Designing a minibinder against a winged helix protein from Chlorobiaceae

The surface that the binder covers is mostly helical, with a few adjoining loops, and mixes nonpolar side chains with charged ones. It belongs to a winged helix DNA-binding domain-containing protein from Chlorobiaceae, and the binder is an 89-residue minibinder with three helices. Every structure and outcome here is a prediction, and nothing comes from a binding measurement.

Target sequence: MSLEPSKDKKDYNHQLLDKVIHARIRFAALAYLMSVPEASFVDIRDSIRATDGNLSIHLRKLEAARYVECMKSFESRKPLTNYRVTSEGREAFARYLRNVEKFCEDMPDLQVQTA

Starting binder: DKAKKILRELRKILEEELDIIVKEYELDNPIFKSTVNVIMEQLKERYKKLKKSKGGKDIKEIKKKLKKKLHKMVEGLSKVLESMFKDDD

This is the structural model for those sequences.
């Protein structure tokens, strides 16, 4: 037997709801970062009212997915760490919102694909 | 310009409804500004499709369909946010 039986179809509805974005802190951080060119950790924390520990973990998850990137620079010769959304992150956020719309379907969208 | 007036009116409704949701979950309104922009881009695309398919002659019907679409999008987002903010024990 050379093939695995679980290779036929995936739950593509599950894949349409991006798990990286489908979380309170990550959604809020990503949405905030899309509204500015870049922001420091403190700016993000204050804007989404998160704790330092929670935000640090979630920013790492966003970085691992390549949705945000961390940039090192200097302010008054001191290291400064800023974050910004990538083009991949922008696309993922737009796709996520498109899929949220489909998540709350009543009857009218079952007739024919309207989008 | 009729298209700009309709989209501006829809944006105001969207901002008011999202502002209620943002305050309920103790998030600042600027956090959802990009969310508003993405949703408005989708409504703008829908407007273009509706105007092309119907010849653009029934602006009132186009506005009605876009308003209905906007409310469904807000309802869906509200349900998703409720799910995210519930305890995940």
């Amino acid at each position: 037997m050379s093939l695995e039986p679980s290779k036929d179809k995936k739950d593509y509805n599950h894949q349409l709801l991006d798990k990286v974005i489908h979380a309170r802190i990550r959604f809020a951080a990503l949405a905030y970062l899309m509204s500015v060119p870049e922001a420091s950790f403190v700016d993000i924390r204050d804007s989404i009212r998160a704790t330092d520990g929670n935000l640090s973990i979630h920013l790492r998850k966003l970085e691992a997915a390549r949705y945000v990137e961390c940039m090192k620079s200097f302010e008054s010769r001191k290291p400064l760490t800023n974050y910004r959304v990538t083009s991949e992150g922008r696309e993922a956020f737009a796709r996520y919102l498109r899929n949220v719309e489909k998540f709350c379907e009543d009857m009218p969208d079952l007739q024919v694909q309207t989008a | 310009d009729k298209a700009k007036k309709i989209l501006r009116e829809l944006r105001k409704i969207l901002e008011e409804e999202l502002d209620i949701i943002v305050k309920e979950y103790e998030l600042d309104n600027p956090i959802f500004k990009s969310t508003v922009n993405v949703i408005m881009e989708q409504l703008k695309e829908r407007y273009k499709k509706l105007k092309k398919s119907k010849g653009g002659k029934d602006i009132k019907e186009i506005k009605k369909k876009l308003k209905k679409k906007l409310h469904k999008m807000v309802e869906g987002l509200s349900k998703v946010l409720e799910s995210m903010f519930k305890d995940d024990d």

Each variant carries one or more swaps in the binder and is compared with the parent, the best design up to that point.

K67L, in helix 3, is predicted to be tolerated, leaving binding about the same. Neither the lysine nor the leucine holds a lasting contact with the target, although nearby binder K69 no longer lies against target E101. The starting design remains the parent.

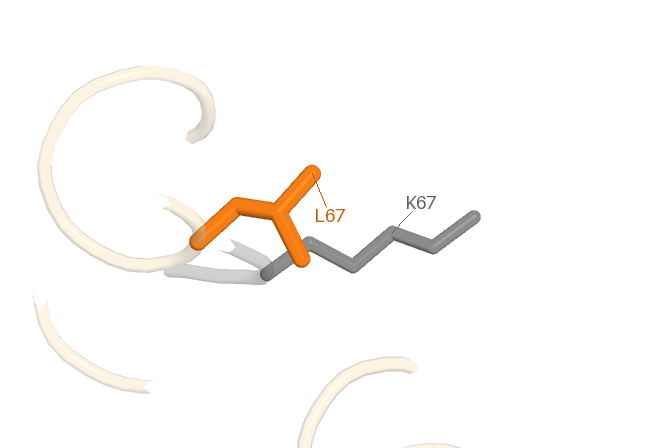
K67L, with no target residue near enough to draw; in the close-ups, old side chains are gray, new ones orange and target residues blue. Dashes in these pictures mark polar contacts in a single prediction; the description keeps to bonds found in a majority of the models.

R46M/K69A/K72L is predicted to weaken binding greatly, and the variant cannot be placed reliably on the target. In the parent, binder K69 forms a salt bridge with target E101, binder K72 grazes target P108, and binder R46 has no regular partner. Removing so much positive charge near an acidic surface may be the trouble, but the swaps cannot be judged separately.

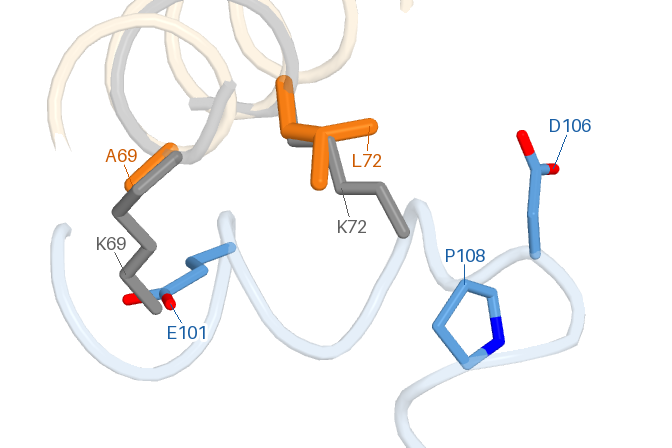
K72L and K69A, laid onto the parent's pose, with target E101, D106 and P108.

With T35D, in helix 2, predicted affinity falls sharply and no dependable pose emerges. The threonine sits at the edge of contact with target F27, A31, F93 and L97, all nonpolar. An aspartate there would probably have to shed water with no countercharge to compensate.

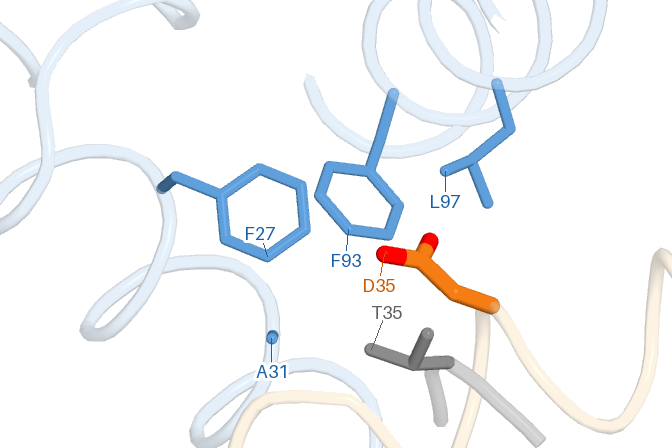
T35D beside target F27, A31, F93 and L97.

Predicted binding is weaker for V38L/K79L. Binder V38, in helix 2, rests against target F93, A94 and L97; the longer leucine reaches M34 but gives up A94. In helix 3, position 79 trades a faint contact with target C104 for faint ones with Y12 and F103, while binder L77 gains target F27. Either swap could be responsible, and the added nonpolar surface brings no net benefit.

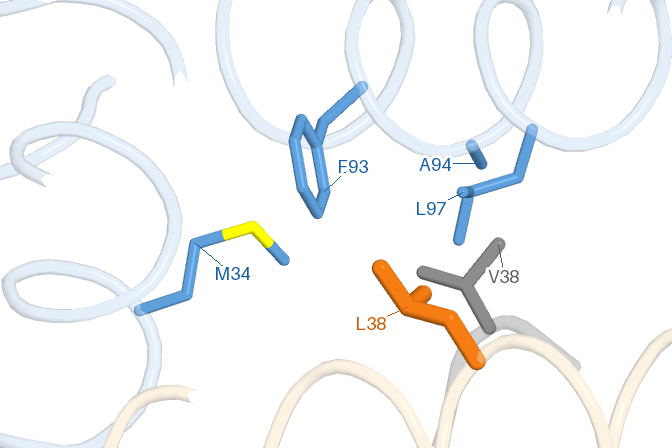
V38L among target M34, F93, A94 and L97.

K69L/L77M/F85R is predicted to be very damaging, leaving the binder's position uncertain. All the swaps lie in helix 3. They remove the salt bridge to target E101, alter a leucine that skims target F27, L97 and V100, and replace the phenylalanine lying against target R24. Setting arginine beside arginine could cause repulsion, though this variant does not isolate that effect.

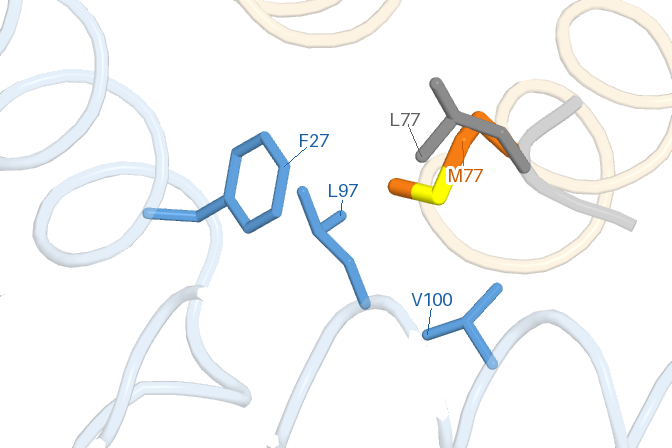
L77M near target F27, L97 and V100.

For L7M/K69I, predicted binding is stronger. Position 7, in helix 1, stays clear of the target. Binder I69 only brushes target E101, but binder R46, in helix 2, now makes the salt bridge that K69 made. Binder L77 also settles against target F27, and binder E26 gains a backbone hydrogen bond with target R49. The benefit may come from this rearrangement, and K69 itself appears dispensable. This variant becomes the parent.

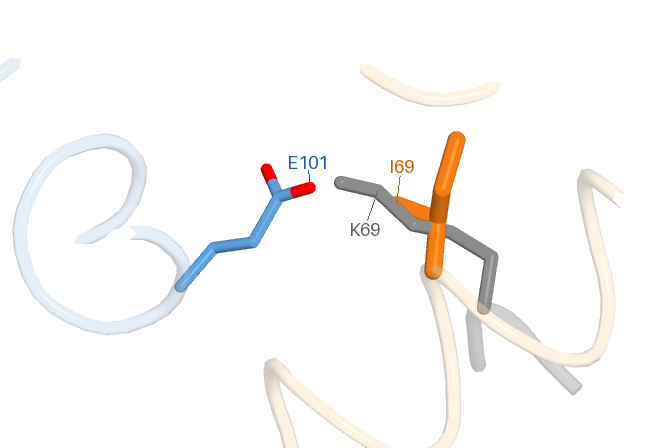
K69I next to target E101.

I39V, in helix 2, is predicted to weaken binding. Both side chains make only marginal contact with target L97, so the contacts do not explain the loss.

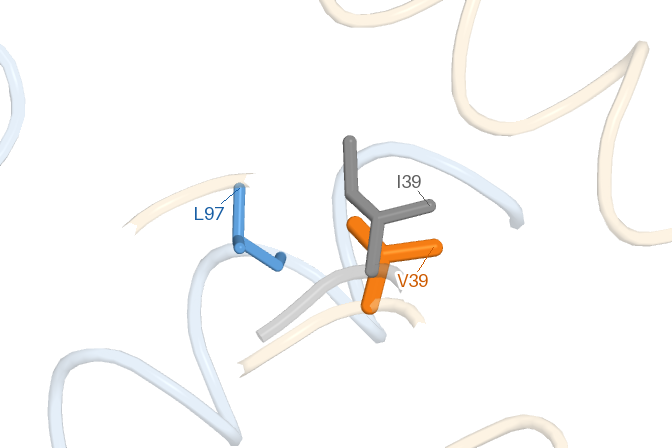
I39V next to target L97.

Predicted affinity drops steeply with R46E/D87L. Binder position 87 is out of contact before and after. At position 46, glutamate loses the salt bridge to target E101, and binder E26 also loses its hydrogen bond with target R49. Reversing the charge opposite E101 is the likelier cause, although D87L may contribute.

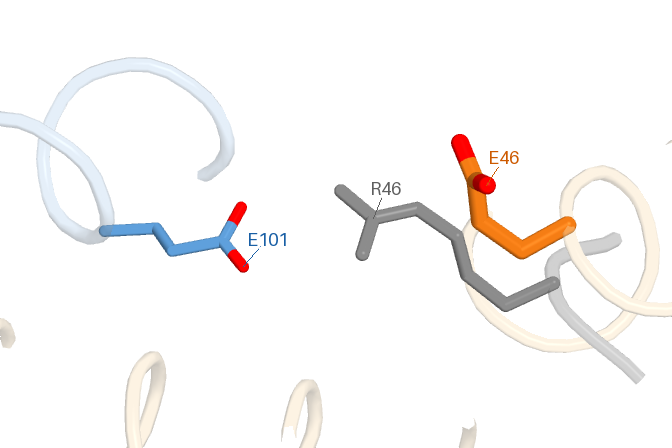
R46E opposite target E101.

K79I is predicted to be strongly damaging. In this parent, the binder's lysine lies along target C104; isoleucine meets F103 instead, and the hydrogen bond between binder E26 and target R49 disappears. Leucine here also turned toward F103 in a variant with weaker predicted binding, which suggests that a long, flexible, charged side chain suits the site better than a branched, nonpolar one.

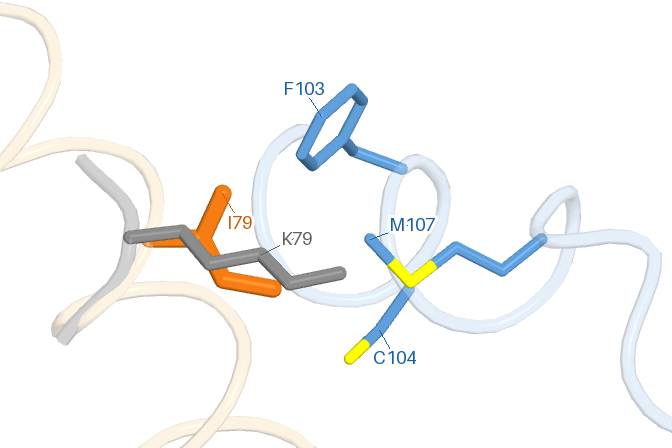
K79I with target F103, C104 and M107.

V38D/I39M/I69E gives far weaker predicted binding and no trustworthy pose. Binder V38 fits against target F93, A94 and L97, while binder I39 and I69 lightly touch target L97 and E101, respectively. The variant would put one acid into a nonpolar patch and another beside a glutamate. Both are plausible liabilities, and the effect of the methionine is unknown.

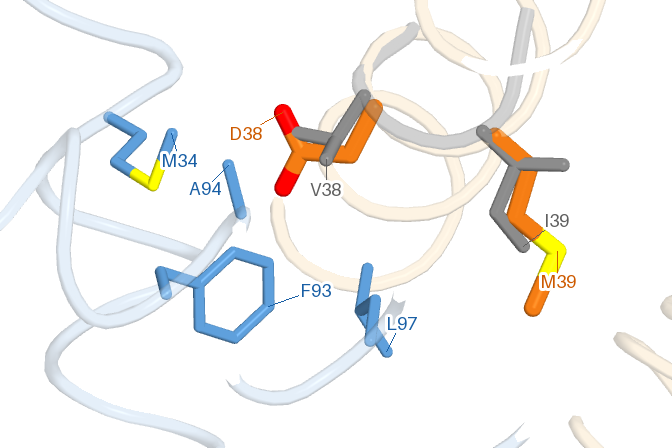
V38D and I39M, laid onto the parent's pose, with target M34, F93, A94 and L97.

Predicted affinity falls with I31V/V80I. In helix 2, the smaller valine keeps the contacts of binder I31 with target A28, A31 and Y32. In helix 3, the larger isoleucine at position 80 keeps target H22 and V100, loses Y96, and adds L17 and F103. A looser fit at one site or crowding at the other could explain the decline.

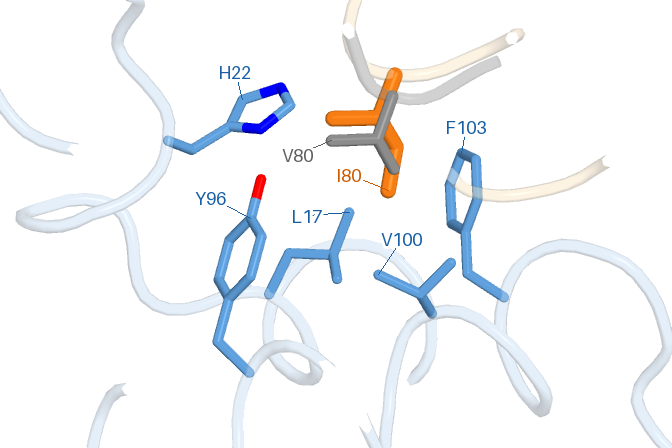
V80I among target L17, H22, Y96, V100 and F103.

E17N/D28G/K72R is predicted to be advantageous. Position 17, in helix 1, touches the target in neither form. Glycine at loop position 28 gives up the aspartate's contact with target S47 and its salt bridge with R49, but binder E26 now pairs with R49 by charge, in place of its backbone hydrogen bond. Binder R72, in helix 3, keeps the lysine's contact with target E105 and adds a salt bridge to E101. That bridge is an appealing explanation, though the gain belongs to the swaps together. All are carried forward in the new parent.

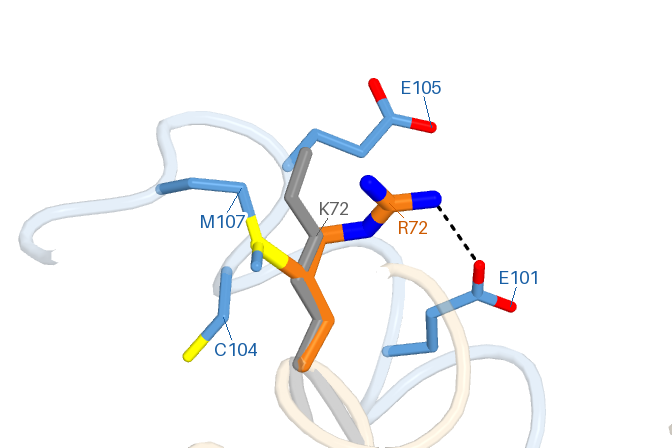
K72R, with the old binder laid onto the new pose, near target E101, C104, E105 and M107.

With E26D/S34A, predicted binding is weaker. The shorter acid at loop position 26 still forms a salt bridge with target R49. In helix 2, alanine still touches target A31 but lacks the hydroxyl with which binder S34 bonds to that residue's backbone. The missing hydrogen bond is the more visible cost, though E26D is not cleared.

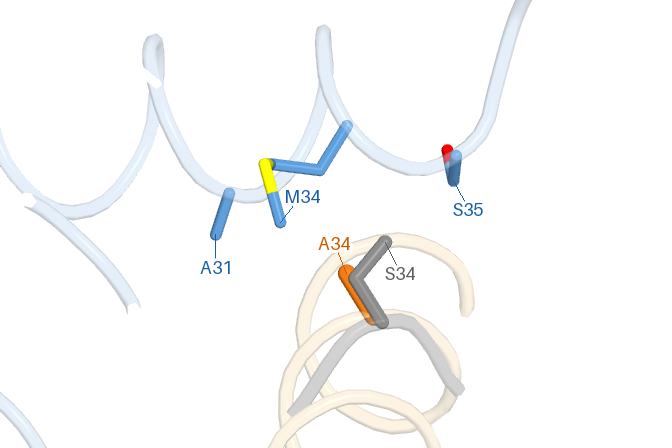
S34A beside target A31, M34 and S35.

V80Y is predicted to weaken binding severely, and no convincing complex forms. The binder's valine nestles against target H22 and Y96, where a tyrosine ring probably has no room. The earlier result with isoleucine is consistent with a site of limited size.

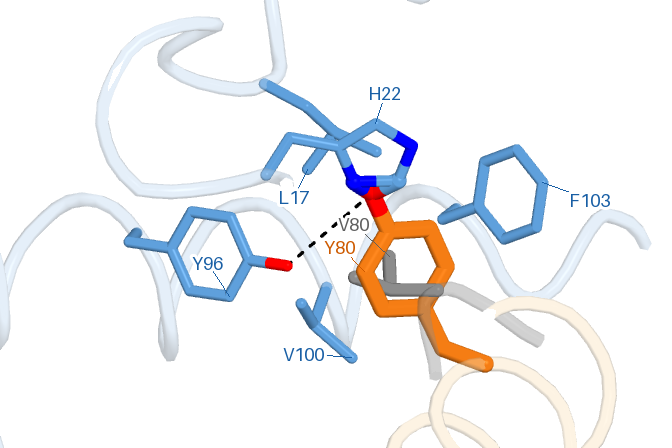
V80Y among target L17, H22, Y96, V100 and F103.

R72E lowers predicted affinity. The binder's arginine pairs with target E101 and lies against E105, whereas glutamate brings a negative charge close to both. Attraction presumably gives way to repulsion.

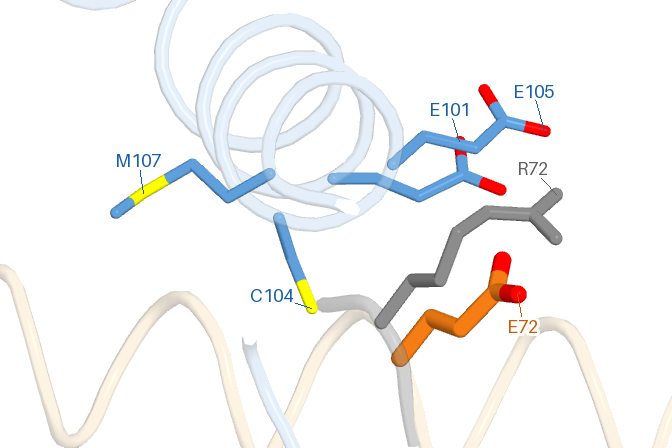
R72E facing target E101, C104, E105 and M107.

R46M is predicted to be highly damaging, with the pose no longer well defined. Methionine offers a long, flexible side chain but cannot make the salt bridge from binder R46 to target E101. As the only swap, it points to the importance of the arginine's charged tip in this parent.

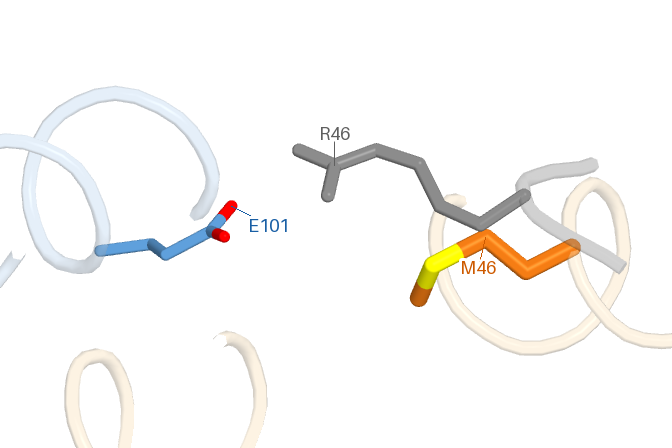
R46M, laid onto the parent's pose, opposite target E101.

Predicted binding is much weaker with R72F. The ring lies against target E101, C104 and E105, but the salt bridge is gone and the binder shifts. Binder I31 trades target Y32 for F27, and binder Q42 leaves target R98. The loss exceeds that with glutamate, so charge alone seems insufficient to explain it; the rigid ring may also push the binder out of register.

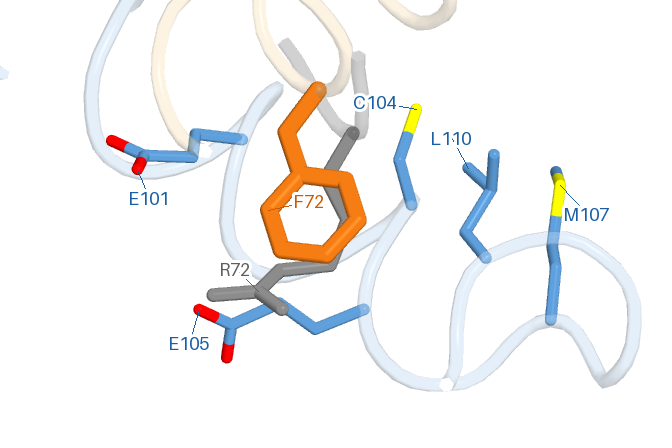
R72F against target E101, C104, E105, M107 and L110.

For R46H/M84V, predicted affinity falls a long way. Histidine, shorter than arginine and mostly neutral, only skims target E101. In helix 3, binder M84 spans target H22, A23, R24 and F27, while valine reaches just H22 and A23. A new contact between binder L50 and target V112 does not compensate. Both swaps give up interactions, so the cost may be shared.

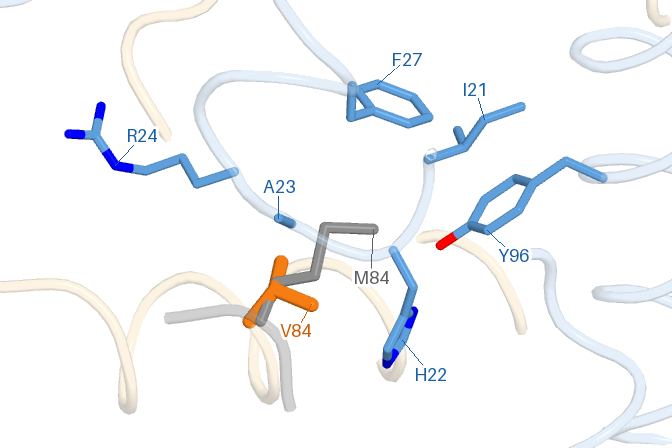
M84V with target I21, H22, A23, R24, F27 and Y96.

T35V is predicted to strengthen binding. The binder's threonine grazes target F93 and L97, whereas valine sits firmly against F93. The side chains have nearly the same shape, so replacing a hydroxyl with a methyl probably suits this nonpolar patch, the same one where aspartate fared so poorly. The swap is kept.

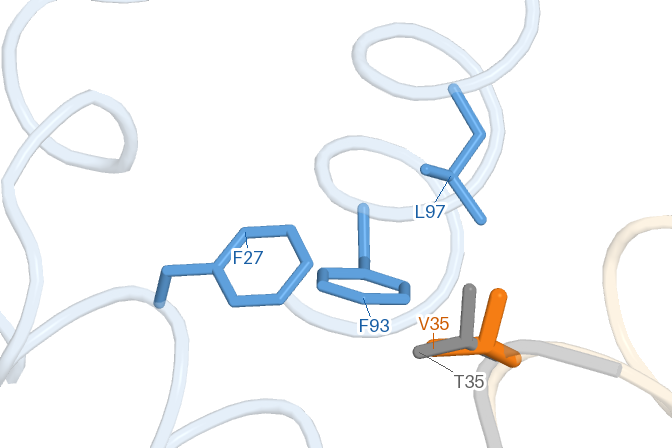
T35V beside target F27, F93 and L97.

The best design overall is therefore L7M/E17N/D28G/T35V/K69I/K72R. Its predicted binding is far stronger than that of the starting design, and its interface is modelled with confidence.

Final binder: DKAKKIMRELRKILEENLDIIVKEYELGNPIFKSVVNVIMEQLKERYKKLKKSKGGKDIKEIKKKLKKILHRMVEGLSKVLESMFKDDD

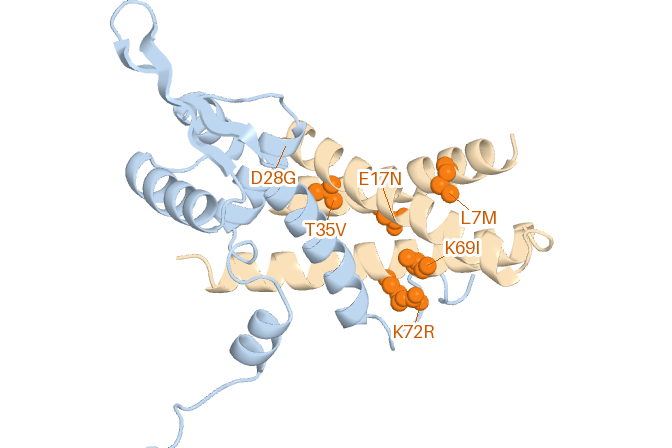
The whole final complex, with the target in pale blue, the binder in pale orange and the side chains that differ from the start as orange spheres.

On this target, the predictions favor a closely fitted nonpolar center, supplied by helices 2 and 3 of the binder. Compact valines at binder positions 35 and 38 cover the patch around target F93, and binder I31 meets target A28, A31 and Y32. Binder V80 fills a seemingly tight site by target H22 and Y96. Binder L77, L81 and the long M84 gather around target F27, although the variants do not isolate their contributions.

Around that center, the predictions favor matched polar groups, most clearly arginines at binder positions 46 and 72, both paired with target E101. They also favor keeping binder K79 along target C104 and, less certainly, binder S34 bonded to the target backbone. Binder E26 and D88 supply acids for target R49 and R24. The changes they disfavor are acids in the nonpolar patch or facing target E101, loss of either arginine, isoleucine at binder position 79, and aromatic bulk at binder positions 72 and 80.